# Reading a minibinder interface, edit by edit

The surface covered here is a run of β-strands and their connecting loops, where leucine, valine and small residues lie among charged and polar side chains. It belongs to a transmembrane protein from the bacterial candidate phyla, and the sequence may represent a single domain. The binder is a 66-residue protein with three helices.

Target: MSDTTDDPGIAQRLERLERSERRWRRLAACGVLGVAAVALMGQKPASRVVEAERFVLRDAAGHARAELMVEGEQSVALRFKDADSMPRLTLGVENGAALLVLNERGGRLRAGLVALPHGAPGLTFYGTNGKPRAEFNLTREGTPALTFSDRDGFETWKTTGR

Starting binder: MKKKRKPLTESLIAILLSMLRQAVNSGDEDDEDYYLEEAIDALKNSGYPDDIDEVKEQYEEYKKRR

Predicted complex (target, then binder):
């Protein structure tokens, strides 16, 4: 007769523990494979569409030189900047107005082309003091007008097309 | 310390003020009201409501000196 080492209760318990360990190893392996499969399913080819709220072009010194961006619900712009990161050219929509803006070095406004949502369109050239000097726009009645102004922004000459 | 306007907002206001001056010169009160309200709305919507009084002052000064 086998001794106490042949106790069938001990042998069954050891076998049960070994079977449980193998089941846990299989479950863990399945869990690892499941996580890996989910991670691999997230690896889609790059879209033909790139989406972002902001794109930035930087020079070698790290200065922003161009940006395409949204700023809230009322503003989207494509802006070009000089080496000091000052704006020089902007195309955009700001508060419903379509704009093309030209700045001199240092950021001063020098020319603007606008189409307002419900207003007449206009092209304006500005003096170094920020006052308008030449304007080409439609009047309220839709008539083209060319206007010259003095240094202080007061009209000195105007002609209209009938 | 006063907030600095965004460059595009600042440009829009300058353009609106130039159009407002043209409306004043023509004597068209409906255009004056339109461009003034658009300038005010641009400042409100862009987070610079403290600058609205400055815009109104520039408008009244231009009308007076025209």
């Amino acid at each position: 007769m086998s001794d106490t080492t042949d106790d069938p209760g001990i042998a069954q318990r050891l076998e049960r523990l070994e079977r449980s360990e193998r089941r846990w190893r299989r479950l863990a392996a399945c869990g690892v494979l499941g996580v890996a499969a989910v991670a691999l399913m997230g690896q889609k080819p790059a879209s033909r569409v790139v989406e972002a709220e902001r794109f930035v072009l930087r020079d070698a010194a790290g200065h922003a030189r161009a940006e395409l961006m949204v700023e809230g619900e009322q503003s989207v712009a494509l802006r070009f900047k000089d080496a000091d990161s000052m704006p020089r050219l902007t195309l955009g929509v700001e508060n419903g107005a379509a704009l093309l803006v030209l700045n001199e070095r240092g950021g001063r406004l020098r020319a603007g082309l606008v189409a307002l949502p419900h207003g007449a369109p206009g092209l304006t050239f500005y003096g170094t003091n920020g006052k308008p000097r030449a304007e080409f726009n439609l009047t309220r009645e839709g008539t083209p007008a060319l206007t010259f102004s003095d240094r202080d922004g007061f009209e000195t000459w105007k002609t209209t097309g009938r | 310390m006063k907030k600095k306007r965004k460059p595009l907002t600042e440009s829009l206001i300058a353009i609106l003020l130039s159009m407002l001056r043209q409306a004043v010169n023509s004597g068209d009160e409906d255009d004056e009201d339109y461009y003034l309200e658009e300038a005010i709305d641009a400042l409100k919507n862009s987070g610079y409501p403290d600058d609205i009084d400055e815009v109104k002052e520039q408008y009244e000064e231009y009308k007076k000196r025209r």

All structures and binding effects come from computer models, and none has been checked by experiment. Each design is made from, and compared with, the template, meaning the best binder so far. Edits always refer to binder residues.

## Design 1

What does L16→Y in helix 1 do to binding?

Result: The edit is predicted to be neutral. Tyrosine packs against target L116 just as leucine does, suggesting that either large side chain can cover this hydrophobic spot. The starting binder remains the template.

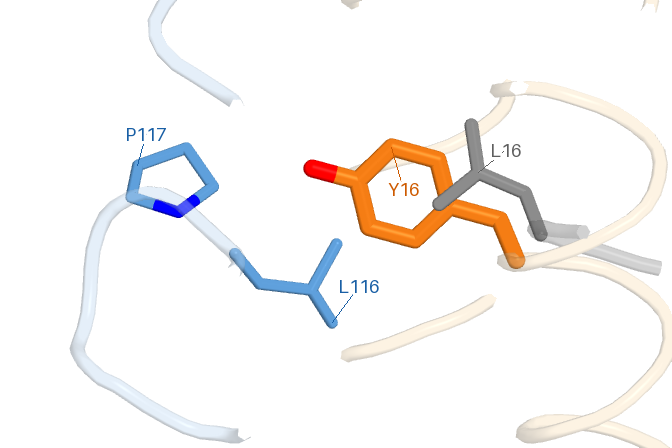
L16→Y beside target L116 and P117, with the old side chain gray, the new one orange and target residues blue. The close-ups each come from a single predicted structure, whose polar contacts are dashed; only those that persist from model to model count as bonds in the text.

## Design 2

How do R21→S in helix 1, N45→E in helix 2 and the C-terminal R66→L fare together?

Result: This is expected to be a much weaker binder. Position 21 trades proximity to the like-charged target K131 for a hydrogen bond to target E135. Position 45 loses its hydrogen bond to target N95, and position 66 its faint contact with target F154. The binder adopts a different pose, and no single edit can be blamed.

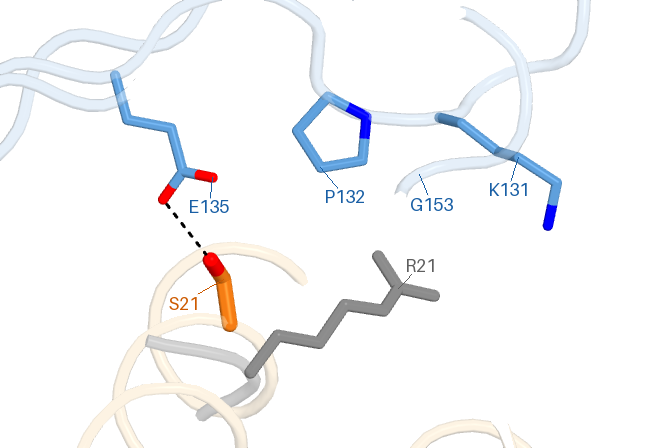
R21→S near target K131, P132 and E135.

## Design 3

What follows from E38→M in helix 2?

Result: No change in binding is predicted. The glutamate only grazes target N95, whereas methionine packs on target L116 and P117. That nonpolar contact may be offset by packing lost at binder D31, Y34 and Y62.

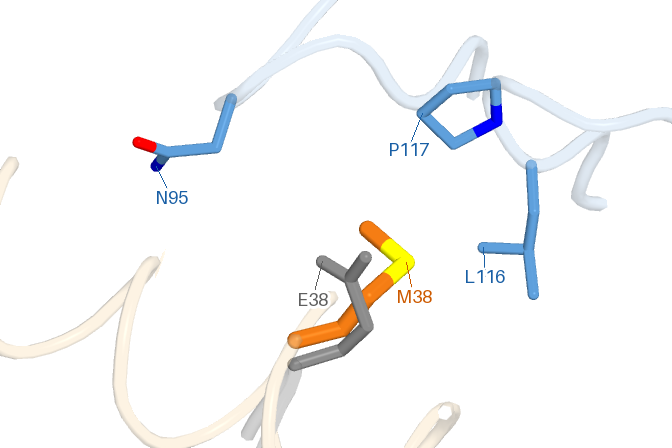
E38→M with target N95, L116 and P117.

## Design 4

What is the effect of S11→G in helix 1?

Result: The edit is predicted to improve binding. Serine packs on target V101, while glycine merely brushes L99, V101 and L109. Elsewhere, binder P7 and A14 gain packing on target R79 and Y126, and binder R21 forms a salt bridge with target E135. Glycine usually destabilizes helices, but removing the side chain may let this one settle better against the strands. This design becomes the template.

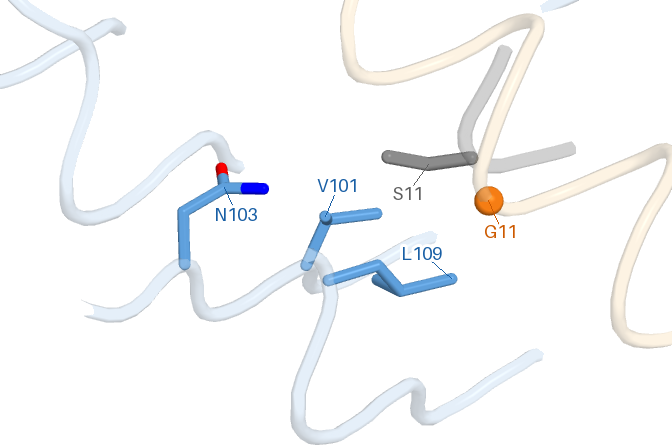
S11→G facing target V101, N103 and L109.

## Design 5

Do N25→T and S26→A in helix 1 alter binding?

Result: The pair is predicted to be neutral. Threonine skims target E155 as asparagine does, and alanine gives up a marginal contact with target K158. Both positions appear peripheral, and the template is unchanged.

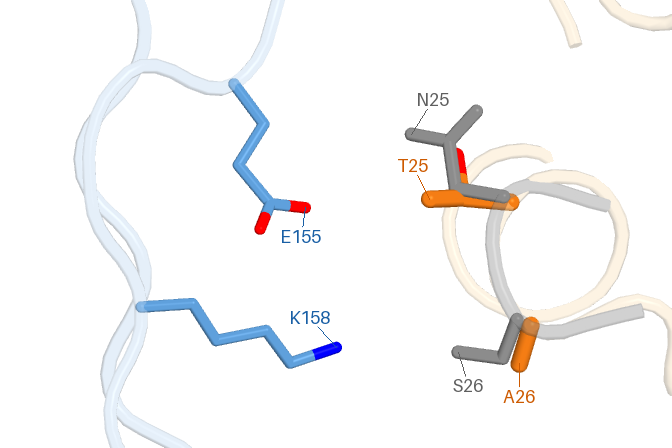
N25→T and S26→A near target E155 and K158.

## Design 6

How does the binder respond to L8→F in helix 1 with N45→Y in helix 2?

Result: The combination is computed to be highly unfavorable. Phenylalanine keeps leucine's contacts with target T90, G92, E94 and L99 and extends to V93 and V101. Tyrosine loses the hydrogen bond to target N95, and binder P7 loses its packing on target R79. Either ring may be too bulky for its site; broader contact need not mean a better fit.

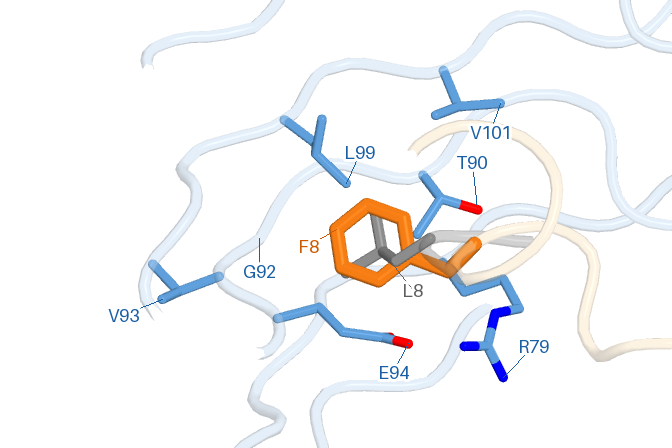
L8→F over target T90, G92, E94, L99 and V101.

## Design 7

What happens with L12→E and I15→V in helix 1, plus D28→N in the following loop?

Result: These edits are predicted to impair binding severely. L12 packs on target E94, A97 and L99, but in the new pose its replacement lies near the like-charged target E71. Position 15 moves from target G112 and V114 to V101, and position 28 from beside target E141 to H118. Putting a charge on a partly hydrophobic, acid-bordered patch is a plausible cause, though it is not tested alone.

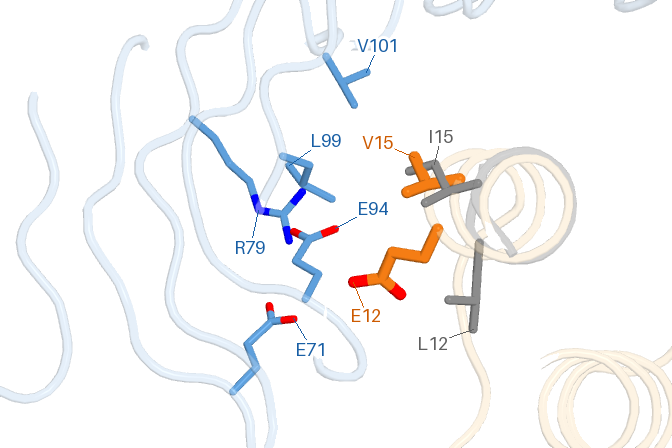
L12→E and I15→V near target E71, E94, L99 and V101, with the old binder overlaid on the new pose.

## Design 8

How do L8→M and Q22→T, both in helix 1, compare with the template?

Result: The design is expected to be a weaker binder. Methionine retains leucine's contacts and adds target A77. Threonine, shorter than glutamine, loses the hydrogen bonds to target E135 and N137. That loss is a likely cost, although methionine may contribute, and binder P7 again leaves target R79.

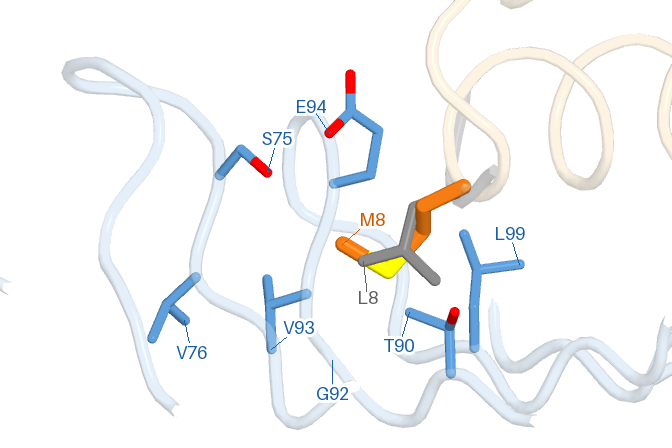
L8→M against target T90, G92, E94 and L99.

## Design 9

What does Y35→E in helix 2 do?

Result: The edit is predicted to be strongly deleterious. Tyrosine packs on target R140, whereas glutamate makes no lasting target contact despite its complementary charge. Binder R21 also loses its salt bridge to target E135. The ring's broad surface seems to suit this arginine better than a carboxylate does.

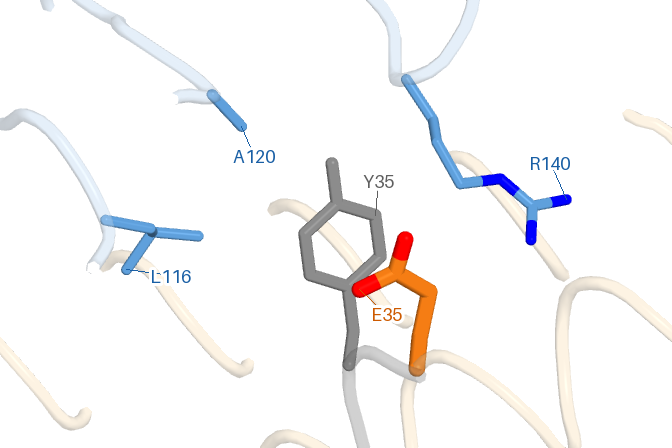
Y35→E near target L116 and R140.

## Design 10

What if Y35→E in helix 2 is combined with L12→D in helix 1?

Result: The pair is computed to be unfavorable. Position 35 again loses target R140. In a different pose, position 12 leaves target E94, A97 and L99 and hydrogen-bonds to Y126, close to the acidic E135. The predicted loss is smaller than for Y35→E alone, but the changed pose makes this poor evidence that aspartate suits the original site.

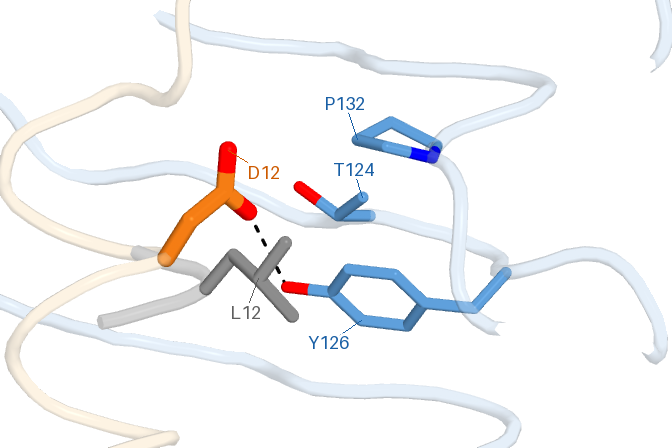
L12→D near target T124, Y126 and P132, with the old binder overlaid on the new pose.

## Design 11

How does N45→Q in helix 2 affect binding?

Result: It is predicted to be neutral. The longer amide still packs on target N95 but loses the hydrogen bond, while binder S46 gains one to that residue, perhaps compensating. The template keeps N45.

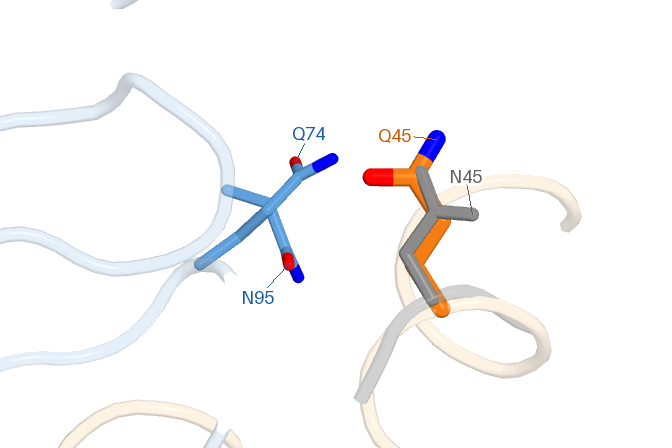
N45→Q beside target Q74 and N95.

## Design 12

What comes of D31→G in helix 2?

Result: Predicted binding stays about the same. Aspartate forms a salt bridge with target R140 but also sits near target E141; glycine has neither interaction. Attraction and repulsion may roughly cancel here. The edit is not carried forward.

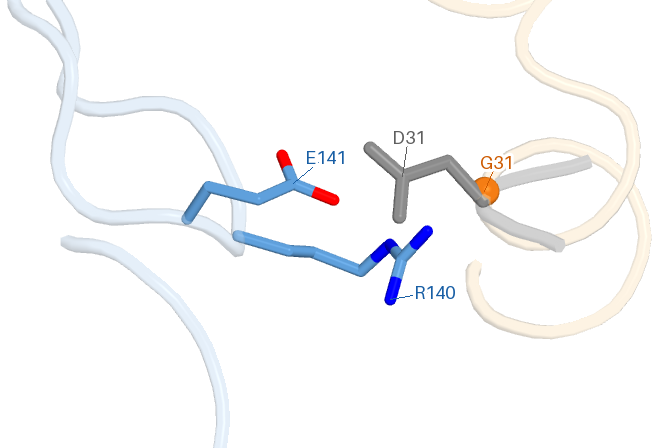
D31→G beside target R140 and E141.

## Design 13

What is the joint effect of A14→E in helix 1 and D31→E in helix 2?

Result: A much weaker binder is expected. Position 14 still packs on target Y126 and reaches L109, but its backbone hydrogen bond to Y126 disappears. Position 31 exchanges its salt bridge with target R140 for packing and a hydrogen bond to that residue's backbone. Since design 12 tolerates losing the bridge, suspicion falls on the larger, charged residue at 14, without proof.

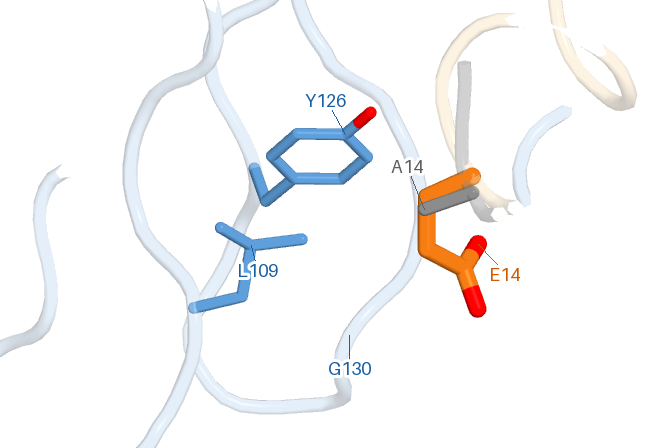
A14→E between target L109 and Y126.

## Design 14

How do S26→A in helix 1 and Y34→V in helix 2 fare?

Result: Together they are predicted to be neutral. Alanine again drops a faint contact with target K158. Valine keeps tyrosine's packing on target R140 but loses H118, which gains a hydrogen bond from binder E38. A ring seems dispensable at 34, and the template stands.

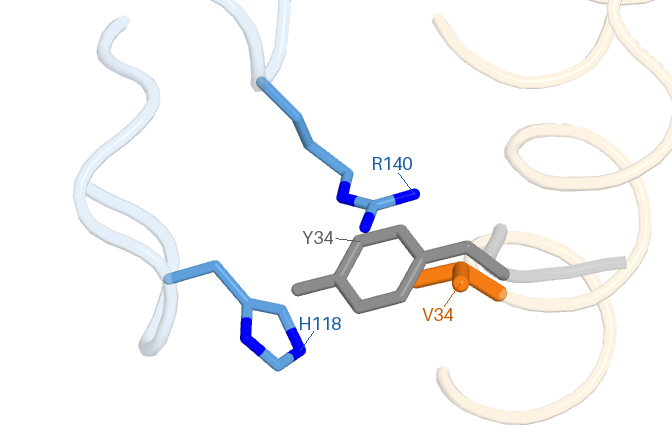
Y34→V near target H118 and R140.

## Design 15

What do K6→Q in the N-terminal loop and I15→Q in helix 1 do together?

Result: They are predicted to be beneficial. Position 6 loses its packing and hydrogen bond at target E71. Position 15 gives up target G112, keeps packing on V114 and adds a hydrogen bond to T124. Glutamine may suit this mixed surface by offering both a nonpolar stem and a polar tip, though neither edit is isolated. Both enter the template.

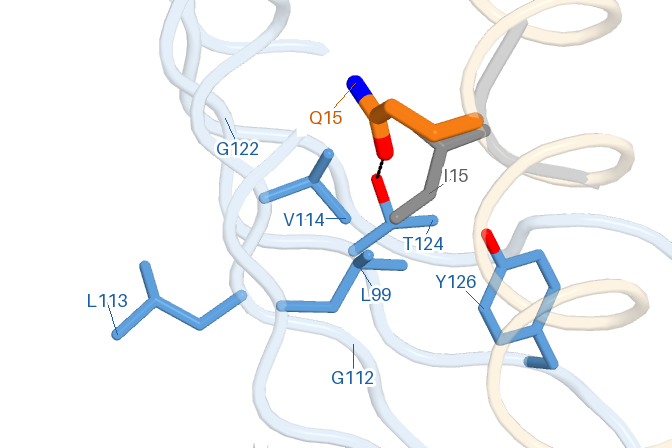
I15→Q among target G112, V114 and T124.

## Design 16

What follows from E10→N in helix 1 with A42→V in helix 2?

Result: The pair is computed to be very unfavorable. Position 10 leaves target L109 to pack on P87 and hydrogen-bond to N103, while position 42 still only grazes target N95. The pose shifts, and binder P7 loses its packing on target R79 and P87. Displacement of helix 1 may explain the loss, but either edit could cause it.

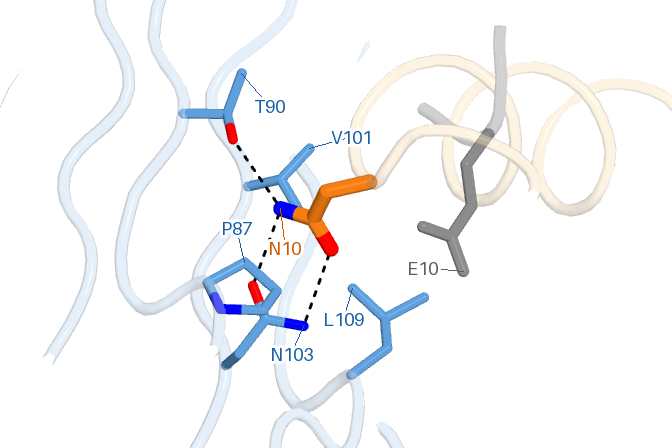
E10→N near target P87, N103 and L109, with the old binder overlaid on the new pose.

## Design 17

How does the binder fare with Q6→R in the N-terminal loop, L16→Y in helix 1 and Q58→E in helix 3?

Result: This is expected to be a stronger binder. Where Q6 makes only glancing contact, arginine forms salt bridges with target E71 and E94. Position 58, previously without a steady contact, pairs with target K131. Position 16 stays on target L116. Because L16→Y alone is neutral on an earlier template, the new charge pairs are the likelier source of the gain. All three edits join the template.

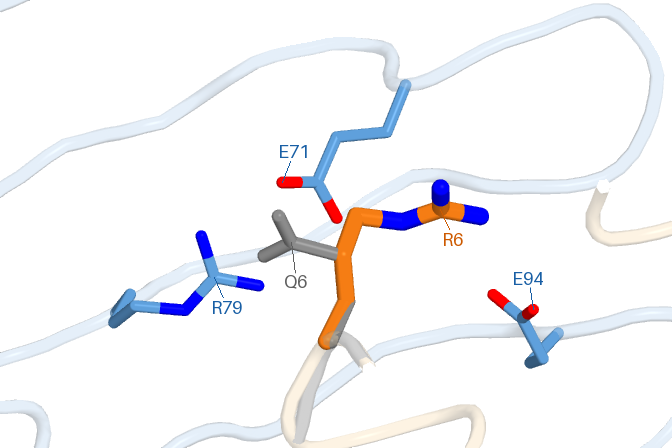
Q6→R near target E71, R79 and E94.

## Design 18

What is the effect of Y35→Q in helix 2?

Result: The edit is predicted to impair binding. Glutamine barely reaches target R140, on which tyrosine packs. An uncharged replacement thus also falls short, suggesting that lost ring packing matters here and in design 9. The template keeps Y35.

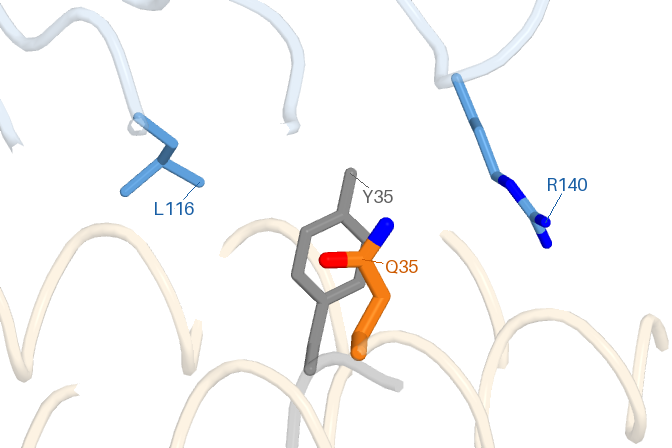
Y35→Q near target L116 and R140.

## What this target wants from a binder

Design 17 is the best overall. It carries K6→R, S11→G, I15→Q, L16→Y and Q58→E, and is expected to be a much stronger binder than the start, with a confidently modeled interface.

Final binder: MKKKRRPLTEGLIAQYLSMLRQAVNSGDEDDEDYYLEEAIDALKNSGYPDDIDEVKEEYEEYKKRR

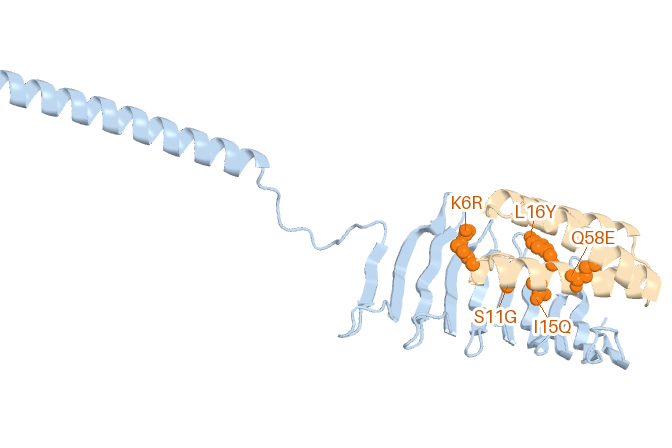
The final complex, with the target pale blue, the binder pale orange and side chains that differ from the start as orange spheres.

The predictions favor helix 1 lying close along the strands, with glycine at 11 and tyrosine at 35 holding helix 2 against target R140. Single edits support both choices, and position 16 accepts leucine or tyrosine over target L116.

Combined edits give less certain guidance. They favor leucines at 8 and 12 around target G92, E94 and A97, alanine at 14 against target Y126, and glutamines at 15 and 22 reaching target T124, E135 and N137. At the edges, they favor arginine at 6 for target E71 and E94, and glutamate at 58 for target K131.

Positions 25, 26, 31, 34 and 38 tolerate some substitutions, and 45 accepts either amide. The predictions argue against replacing Y35 with glutamate or glutamine and, more tentatively, against acids at 12 or 14, rings at 8 or 45, and shortening Q22.